The binder covers a largely helical surface of L-rhamnose mutarotase from Clostridia, where small patches of hydrophobic side chains lie among lysines and acidic residues. It is an 85-residue minibinder that meets this surface with three strands and its second helix. None of these binders has been made or assayed, and all structures and effects on binding are predictions.

Target sequence: MEKYTWRAVIKEGMKEEYIRRHDAIWPEMVEVLKEAGVCNYTIWCDGNDLFGYYECEKGLVHALKVQAESEVVARWDISMEPIMTMFQEKPEQVFFLE

Starting binder: GNGNEKRKVRLYVFRIIKEKGVKPLSVPRMLSDEEKDELMEKLKRELKGVIRLTPMSTDVELTEEEVEELEEEAEELYEEYLAEQ

Structure prediction before any mutation:
């Protein structure tokens, strides 16, 4: 199953708000992620550093296209701009054990 | 070997958000880092009202046929997008 990882940083003072917004994630965001085939989605935080990971039941290209073409995801991303900054470069997988 | 052999390629998907609300458009392309920078500059020149242009990239395994199909689809979507602005 294909995987996707991303990195971001929480802006100064915004960690509690970041967590609160994910605790109250929009139902329409959950629906879009399901349409994209996203599963086993976890986000990890160390200090203000974020690392996200998910798996793609419908393939990675499909997952990226559905999310990129979604107005819901775009609204979510805009709403999160005051809270966090996404890194453009993504982590590379350096180990895998099945 | 032939056109059904999969190989790892770097896929870029560009999220394009414009000033008149949220109208995202993905433009999936297989690019080198230099080609990515060139496309970024082209998009900035040709698209009106762009607030956010975000390249997302990942490595995927695709056949040559799949690469060609994605590139054709991206070109068609982009031309439609230009025609509408």
């Amino acid at each position: 199953m294909e995987k996707y990882t991303w990195r971001a940083v929480i802006k100064e003072g915004m960690k509690e708000e970041y967590i609160r917004r994910h605790d109250a994630i929009w139902p329409e965001m959950v629906e879009v992620l399901k349409e994209a085939g996203v599963c086993n989605y976890t986000i990890w935080c160390d200090g203000n550093d974020l690392f996200g990971y998910y798996e793609c039941e419908k393939g990675l290209v499909h997952a990226l296209k559905v999310q990129a073409e979604s107005e819901v995801v775009a609204r979510w991303d805009i709403s999160m701009e005051p809270i966090m900054t996404m890194f453009q470069e993504k982590p590379e997988q350096v180990f895998f054990l099945e | 070997g032939n056109g059904n052999e999969k190989r790892k390629v770097r896929l870029y998907v560009f999220r394009i958000i414009k000033e008149k609300g949220v109208k995202p458009l993905s433009v999936p392309r297989m690019l080198s880092d230099e080609e990515k920078d060139e496309l970024m500059e082209k998009l900035k020149r040709e698209l009106k009202g762009v607030i956010r242009l975000t390249p997302m990239s990942t490595d995927v395994e695709l056949t040559e046929e799949e690469v060609e199909e994605l590139e054709e689809e991206a070109e068609e979507l982009y031309e439609e997008y230009l025609a509408e602005q």

At the start, binder residues R15, K23, R52 and E73 form salt bridges with target residues D77, E71, E81 and K65, respectively. The binder's I17, V22, V60 and L70 rest against the target's I78, A74, L60 and V61, in that order. Each design is built on and compared with the reference, the best binder so far, and replacements always refer to the binder.

## Design 1: M56Q

M56Q is computed to be strongly unfavorable. M56, on strand 3, has no persistent target contact in the reference, and the glutamine variant cannot be placed on the target reliably. A polar amide may suit this site less well than a hydrophobic side chain, but no identified contact explains the loss. The starting binder remains the reference.

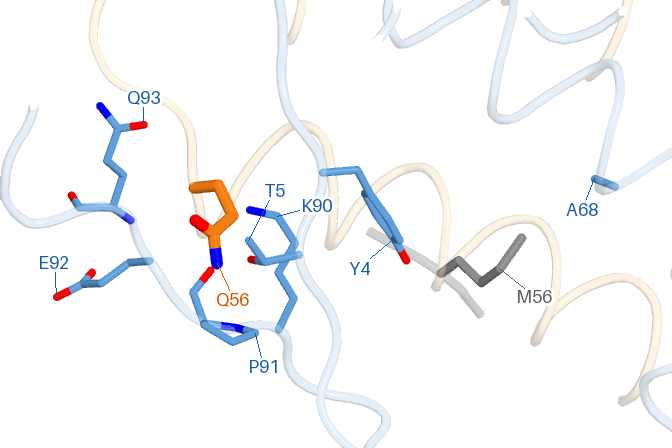
M56Q laid onto the reference pose near target Y4, K90 and E92, with the old side chain gray, the new one orange and target residues blue. In every panel, a dashed line is a polar contact in that particular model; the text counts only contacts that most of the models share.

## Design 2: T58D

The computed effect of T58D is unfavorable, and it is dropped. T58, on strand 3, lies against target K90. Aspartate might seem a natural partner for a lysine, yet the variant has no dependable pose. The site may prefer an uncharged, β-branched side chain, which also suits a strand better.

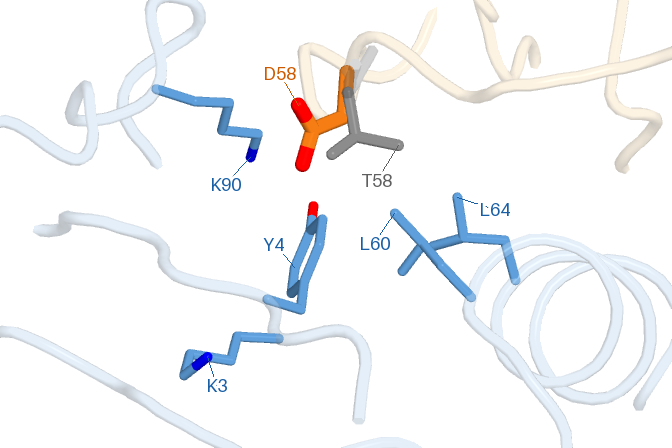
T58D with target Y4, L60, L64 and K90.

## Design 3: P24N

P24N is computed to be neutral and is not kept. On strand 2, the proline's contact with target E69 becomes a hydrogen bond from asparagine. Binder I17 shifts from target I78 to A74, while the binder's K23 and L70 lose their partners, target E71 and V61. The gains and losses appear to cancel.

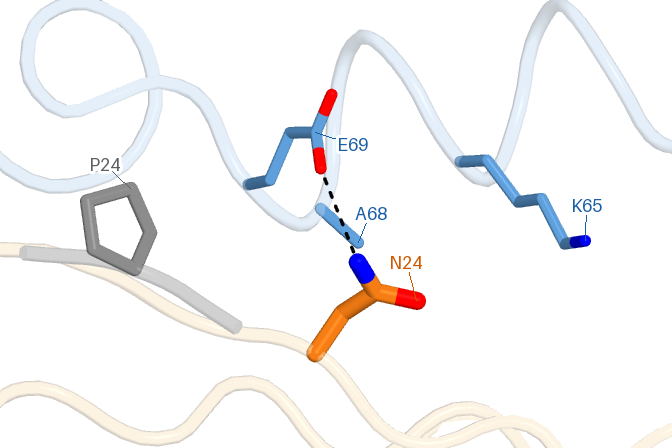
P24N with target K65, A68 and E69, the old binder laid onto the new pose.

## Design 4: V22D/K23F/E61P

Together, V22D/K23F/E61P are computed to be unfavorable and are discarded. In the reference, V22 and K23 on strand 2 touch target A74 and pair with target E71, respectively, while E61 on strand 3 has no regular partner. The variant's placement is uncertain. Putting a charge at a nonpolar contact, removing a salt bridge and introducing proline into a strand could each contribute, but their effects cannot be separated.

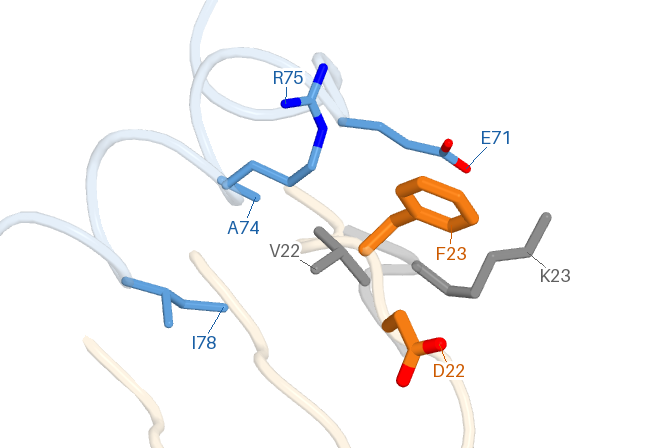
V22D and K23F laid onto the reference pose, with target E71, A74, R75 and I78.

## Design 5: R52K

For R52K, the computed outcome is essentially unchanged. Lysine preserves the salt bridge from strand 3 to target E81, so arginine's guanidinium group seems to offer nothing special here. The reference keeps R52.

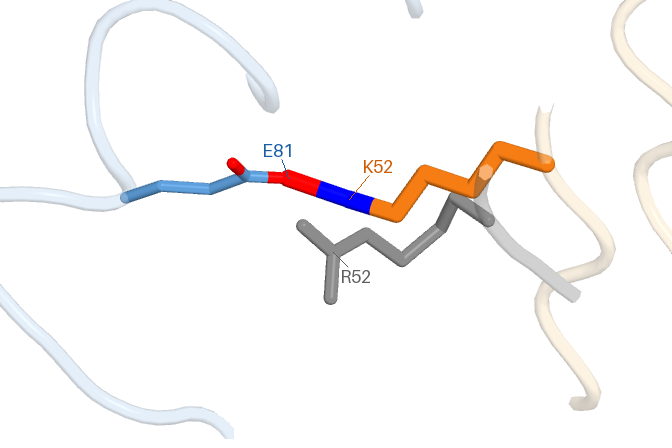
R52K with target E81.

## Design 6: P55L

P55L is computed to be highly unfavorable, so proline stays. This strand 3 residue has no consistent target contact in the reference, and with leucine no reliable complex emerges. The contacts leave the result unexplained, although proline's restricted backbone may help shape this part of the binder.

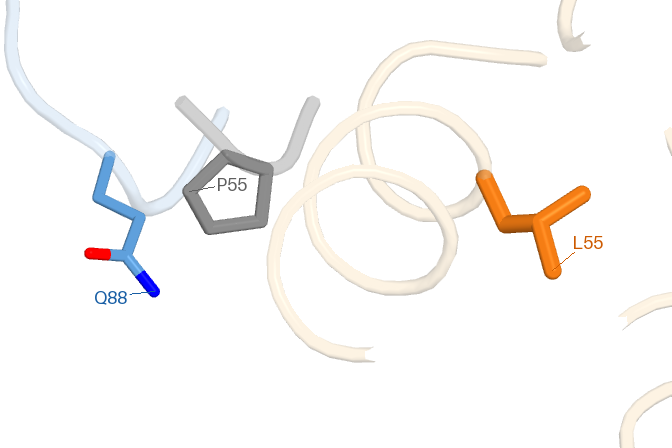
P55L laid onto the reference pose, beside target Q88.

## Design 7: E73Q

E73Q makes little computed difference and is not adopted. On helix 2, glutamine gives up the salt bridge to target K65 but still leans against that lysine, and binder P24 gains a contact with target S70. The negative charge appears dispensable when a side chain of similar shape takes its place.

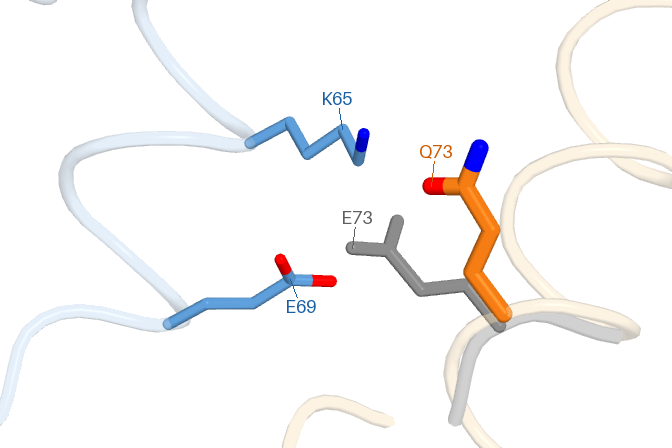
E73Q with target K65 and E69, the old binder laid onto the new pose.

## Design 8: V22A

Shortening a side chain with V22A is computed to be unfavorable. Valine reaches target A74, whereas the alanine variant has no well-defined pose. Together with the earlier design containing V22D, this suggests that the position needs some hydrophobic bulk, for the contact or for strand 2 itself. V22 is retained.

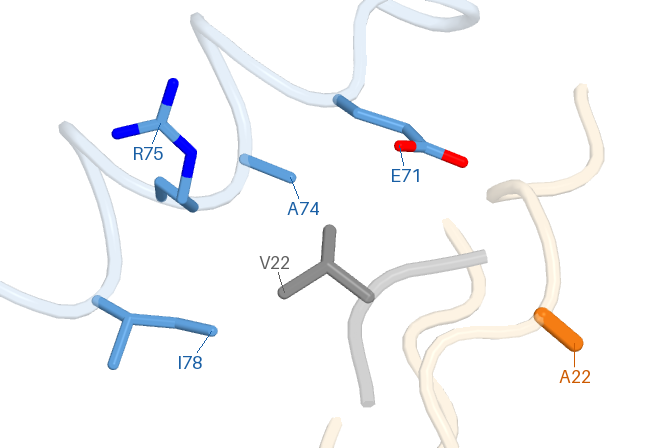
V22A laid onto the reference pose, with target E71, A74, R75 and I78.

## Design 9: T58V

T58V comes out as computationally neutral, leaving the reference as it is. Valine touches target Y4, where threonine touches target K90. The two side chains share a branched shape and carry no charge, which may be why valine is tolerated and aspartate is not. The hydroxyl seems unnecessary.

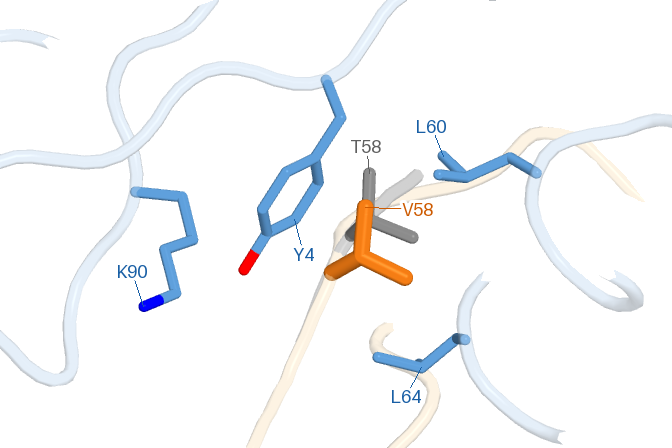
T58V with target Y4, L60, L64 and K90.

## Design 10: L11N/R52S/M56L

The combination L11N/R52S/M56L is computed to be unfavorable and is set aside. Of the original residues, only R52 has a lasting target contact, its salt bridge to E81. L11 on strand 1 and M56 on strand 3 have none. Serine cannot form that bridge, but with three changes and no trustworthy pose, the loss cannot be assigned to any one replacement.

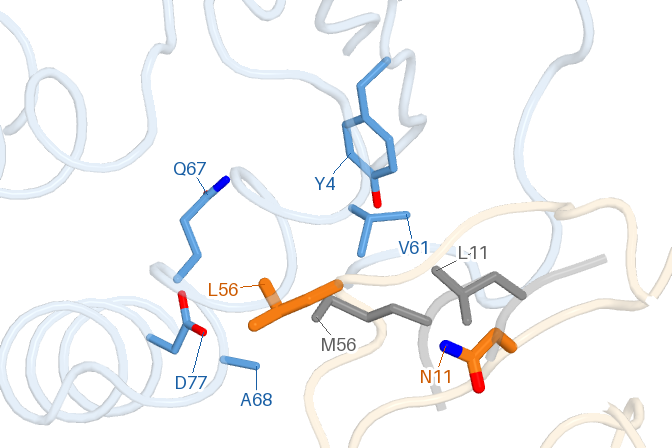
M56L and L11N with target Y4, V61, Q67, A68 and D77.

## Design 11: R15K

With R15K, the computed result is about level with the reference. Lysine on strand 1 keeps the salt bridge to target D77 but lacks arginine's contact with target A74. Either positive side chain appears adequate, and R15 stays.

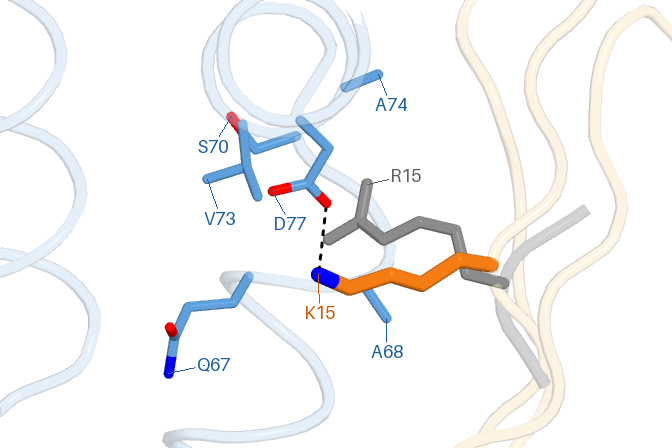
R15K with target Q67, A68, A74 and D77.

## Design 12: V13I/R52N/L70M

V13I/R52N/L70M is computed to be neutral overall and is not carried forward. On strand 1, V13 only grazes target A68, while the larger isoleucine settles against target L64, K65 and A68. Meanwhile, N52 and M70 keep only marginal contact with target E81 and V61, replacing a salt bridge and a hydrophobic contact. Binder K23 also loses its bridge to target E71. Better packing may offset these losses, and the bridge at binder position 52 is evidently not essential in this combination.

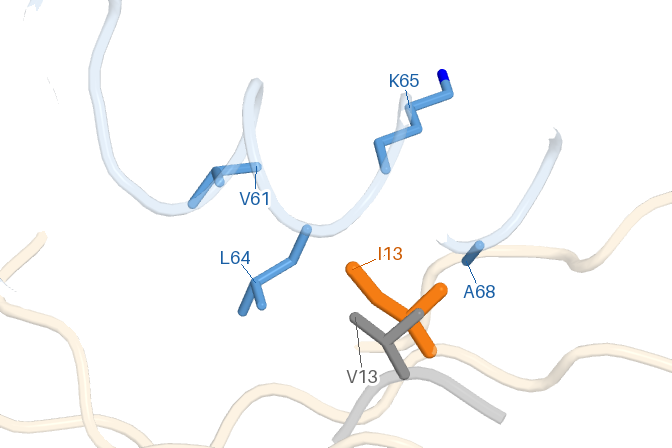
V13I with target V61, L64, K65 and A68.

## Design 13: S26M

S26M is computed to be strongly favorable and becomes the reference. The small serine on strand 2 just brushes target A68, whereas methionine extends across target L64 and K65. Its flexible, nonpolar side chain plausibly suits a patch formed by a leucine and the hydrocarbon stem of a lysine.

Strand 3 also engages further. Binder P55 meets target M86 and makes a backbone hydrogen bond with target K90, and binder M56 makes one with target Y4. The binder's I17 and K23 lose their contacts with target I78 and E71, so the gain may reflect a wider reseating of the binder.

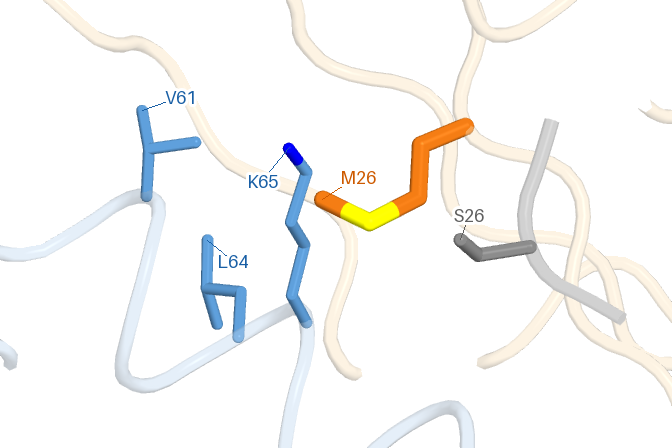
S26M with target V61, L64 and K65, the old binder laid onto the new pose.

## Design 14: L11F/R15W/L70D

L11F/R15W/L70D is computed to be markedly unfavorable, and the S26M binder remains the reference. There, L11 skims target V61 and L64, while F11 lies against target L64, K65 and A68. W15 covers target A74, D77 and I78, but gives up arginine's salt bridge to D77 and its hydrogen bonds to the backbone of target Q67 and A68. On helix 2, D70 trades leucine's contact with target V61 for a salt bridge to target K65.

Binder V13 gains target A68, and binder I17 and V22 both reach target I78, but the binder's M26 and M56 lose target L64. The added packing may fail to repay the lost polar bonds and displaced methionines, though no single replacement can be blamed.

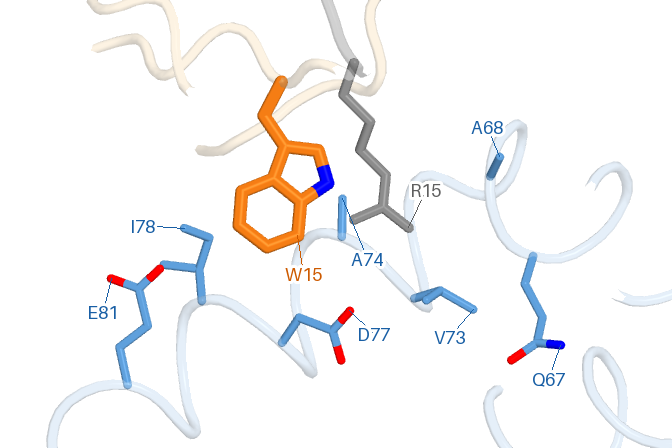
R15W with target Q67, A68, A74, D77 and I78.

## Design 15: K23R

No appreciable change is computed for K23R, and it is not kept. In this reference, K23 no longer pairs with target E71, and arginine finds no stable partner either. Exchanging positive side chains at an unengaged position seems to matter little.

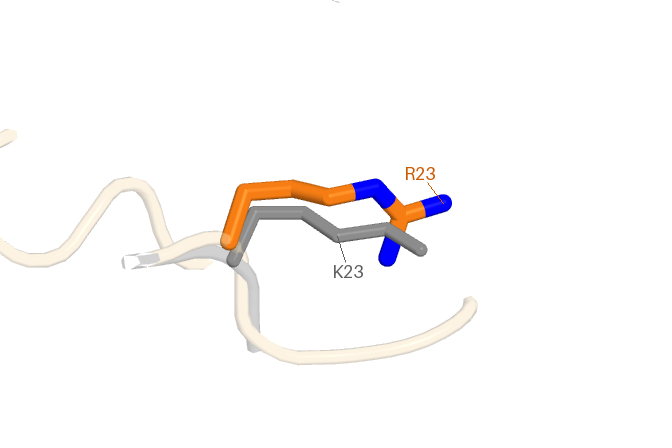
K23R, with no target residue close enough to be drawn.

## Design 16: R7H/K18L/L77D

R7H/K18L/L77D is computed to be highly favorable, and all three replacements join S26M in the new reference. Binder positions 7 and 18 on strand 1 and 77 on helix 2 have no sustained target contact before or after.

Elsewhere, binder K8 gains a salt bridge to target E92, binder R15 lies closer against target D77, and binder V22 meets target E69. Three contacts disappear: binder R15 with the backbone of target Q67, binder M26 with target L64, and binder P55 with target M86. The effect is presumably indirect, perhaps through the binder's fold or overall charge. The contacts do not settle this or show which replacement matters.

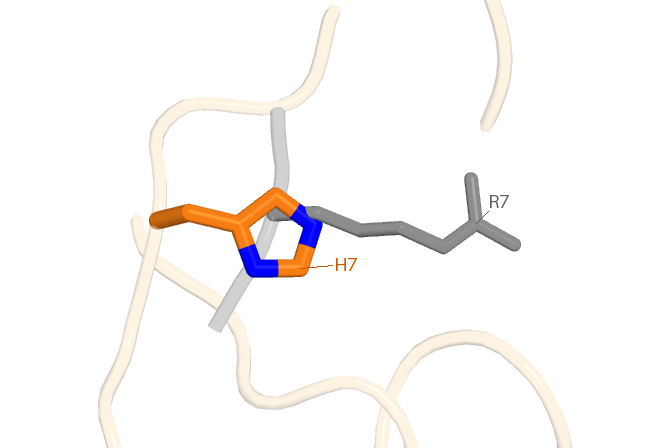
R7H, with no target residue near enough to be shown.

## Design 17: E72K

The charge reversal E72K is computed to be neutral. Neither side chain at this helix 2 position holds a target contact, which probably explains the indifference to charge. The reference keeps E72.

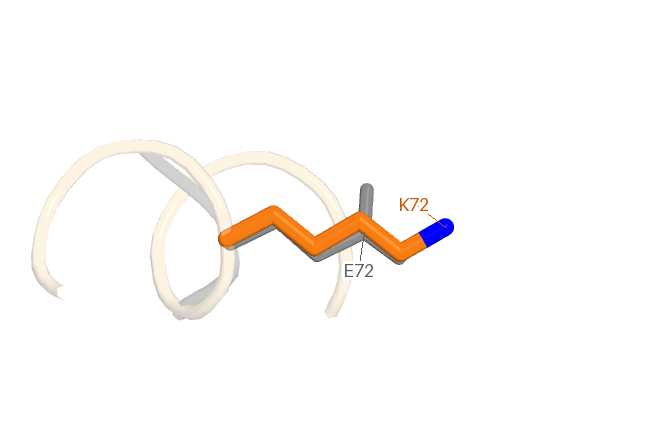
E72K, with no target residue within drawing range.

## Design 18: E61Y

E61Y leaves the computed outcome much the same and is not adopted. Glutamate and tyrosine on strand 3 both make only glancing contact with target E2. Binder R15 gains a contact with target A68, with no evident benefit.

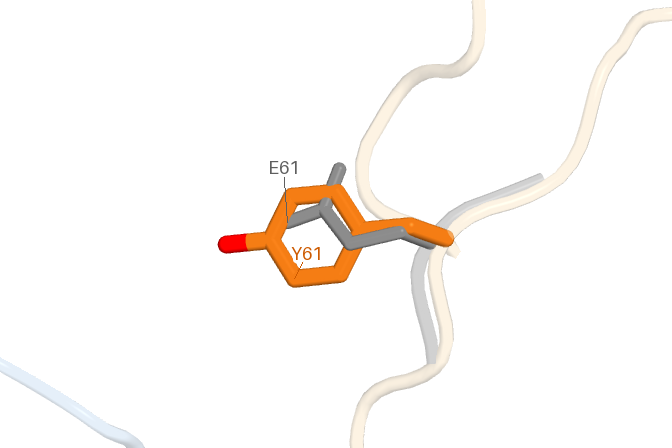
E61Y, with no target residue close enough to appear.

## What the predictions favor

The best binder is design 16, carrying R7H/K18L/S26M/L77D. It is computed to be far more favorable than the start, and its interface is predicted with confidence.

Final binder: GNGNEKHKVRLYVFRIILEKGVKPLMVPRMLSDEEKDELMEKLKRELKGVIRLTPMSTDVELTEEEVEELEEEAEEDYEEYLAEQ

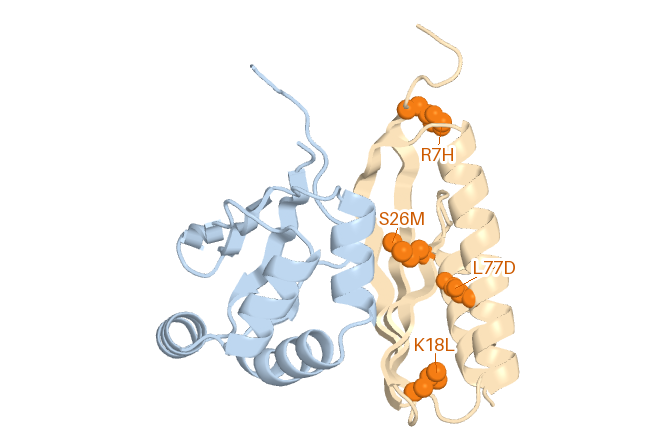
The final complex, with the target pale blue, the binder pale orange and the side chains that differ from the start as orange spheres.

Along the target's helical face, the predictions favor nonpolar side chains with enough reach. Methionine at binder position 26, resting on target K65, is the only improvement traced to a single replacement. Binder V22 and P24 cover target A68, E69 and E71, while binder V60 and L70 meet target L60 and V61.

Binder strand 3 carries another part of the interface. Its P55 touches target Q88, S57 forms backbone hydrogen bonds with target Q88 and K90, and M56 and T58 lie against target Y4 and K90. The predictions favor keeping P55 and M56, with an uncharged, branched residue at 58.

Positive side chains at binder positions 8, 15 and 52 complement target E92, D77 and E81, with lysine predicted to serve as well as arginine at 15 and 52. Opposite target K65, binder position 73 accepts glutamate or glutamine. Binder D33 and D59 sit near like charges on target E89 and E92, and replacing them remains untested.

The predictions argue against alanine at binder position 22, leucine at 55, glutamine at 56 and aspartate at 58. They also disfavor combining aromatics at 11 and 15 with an acid at 70, even though that design adds contacts.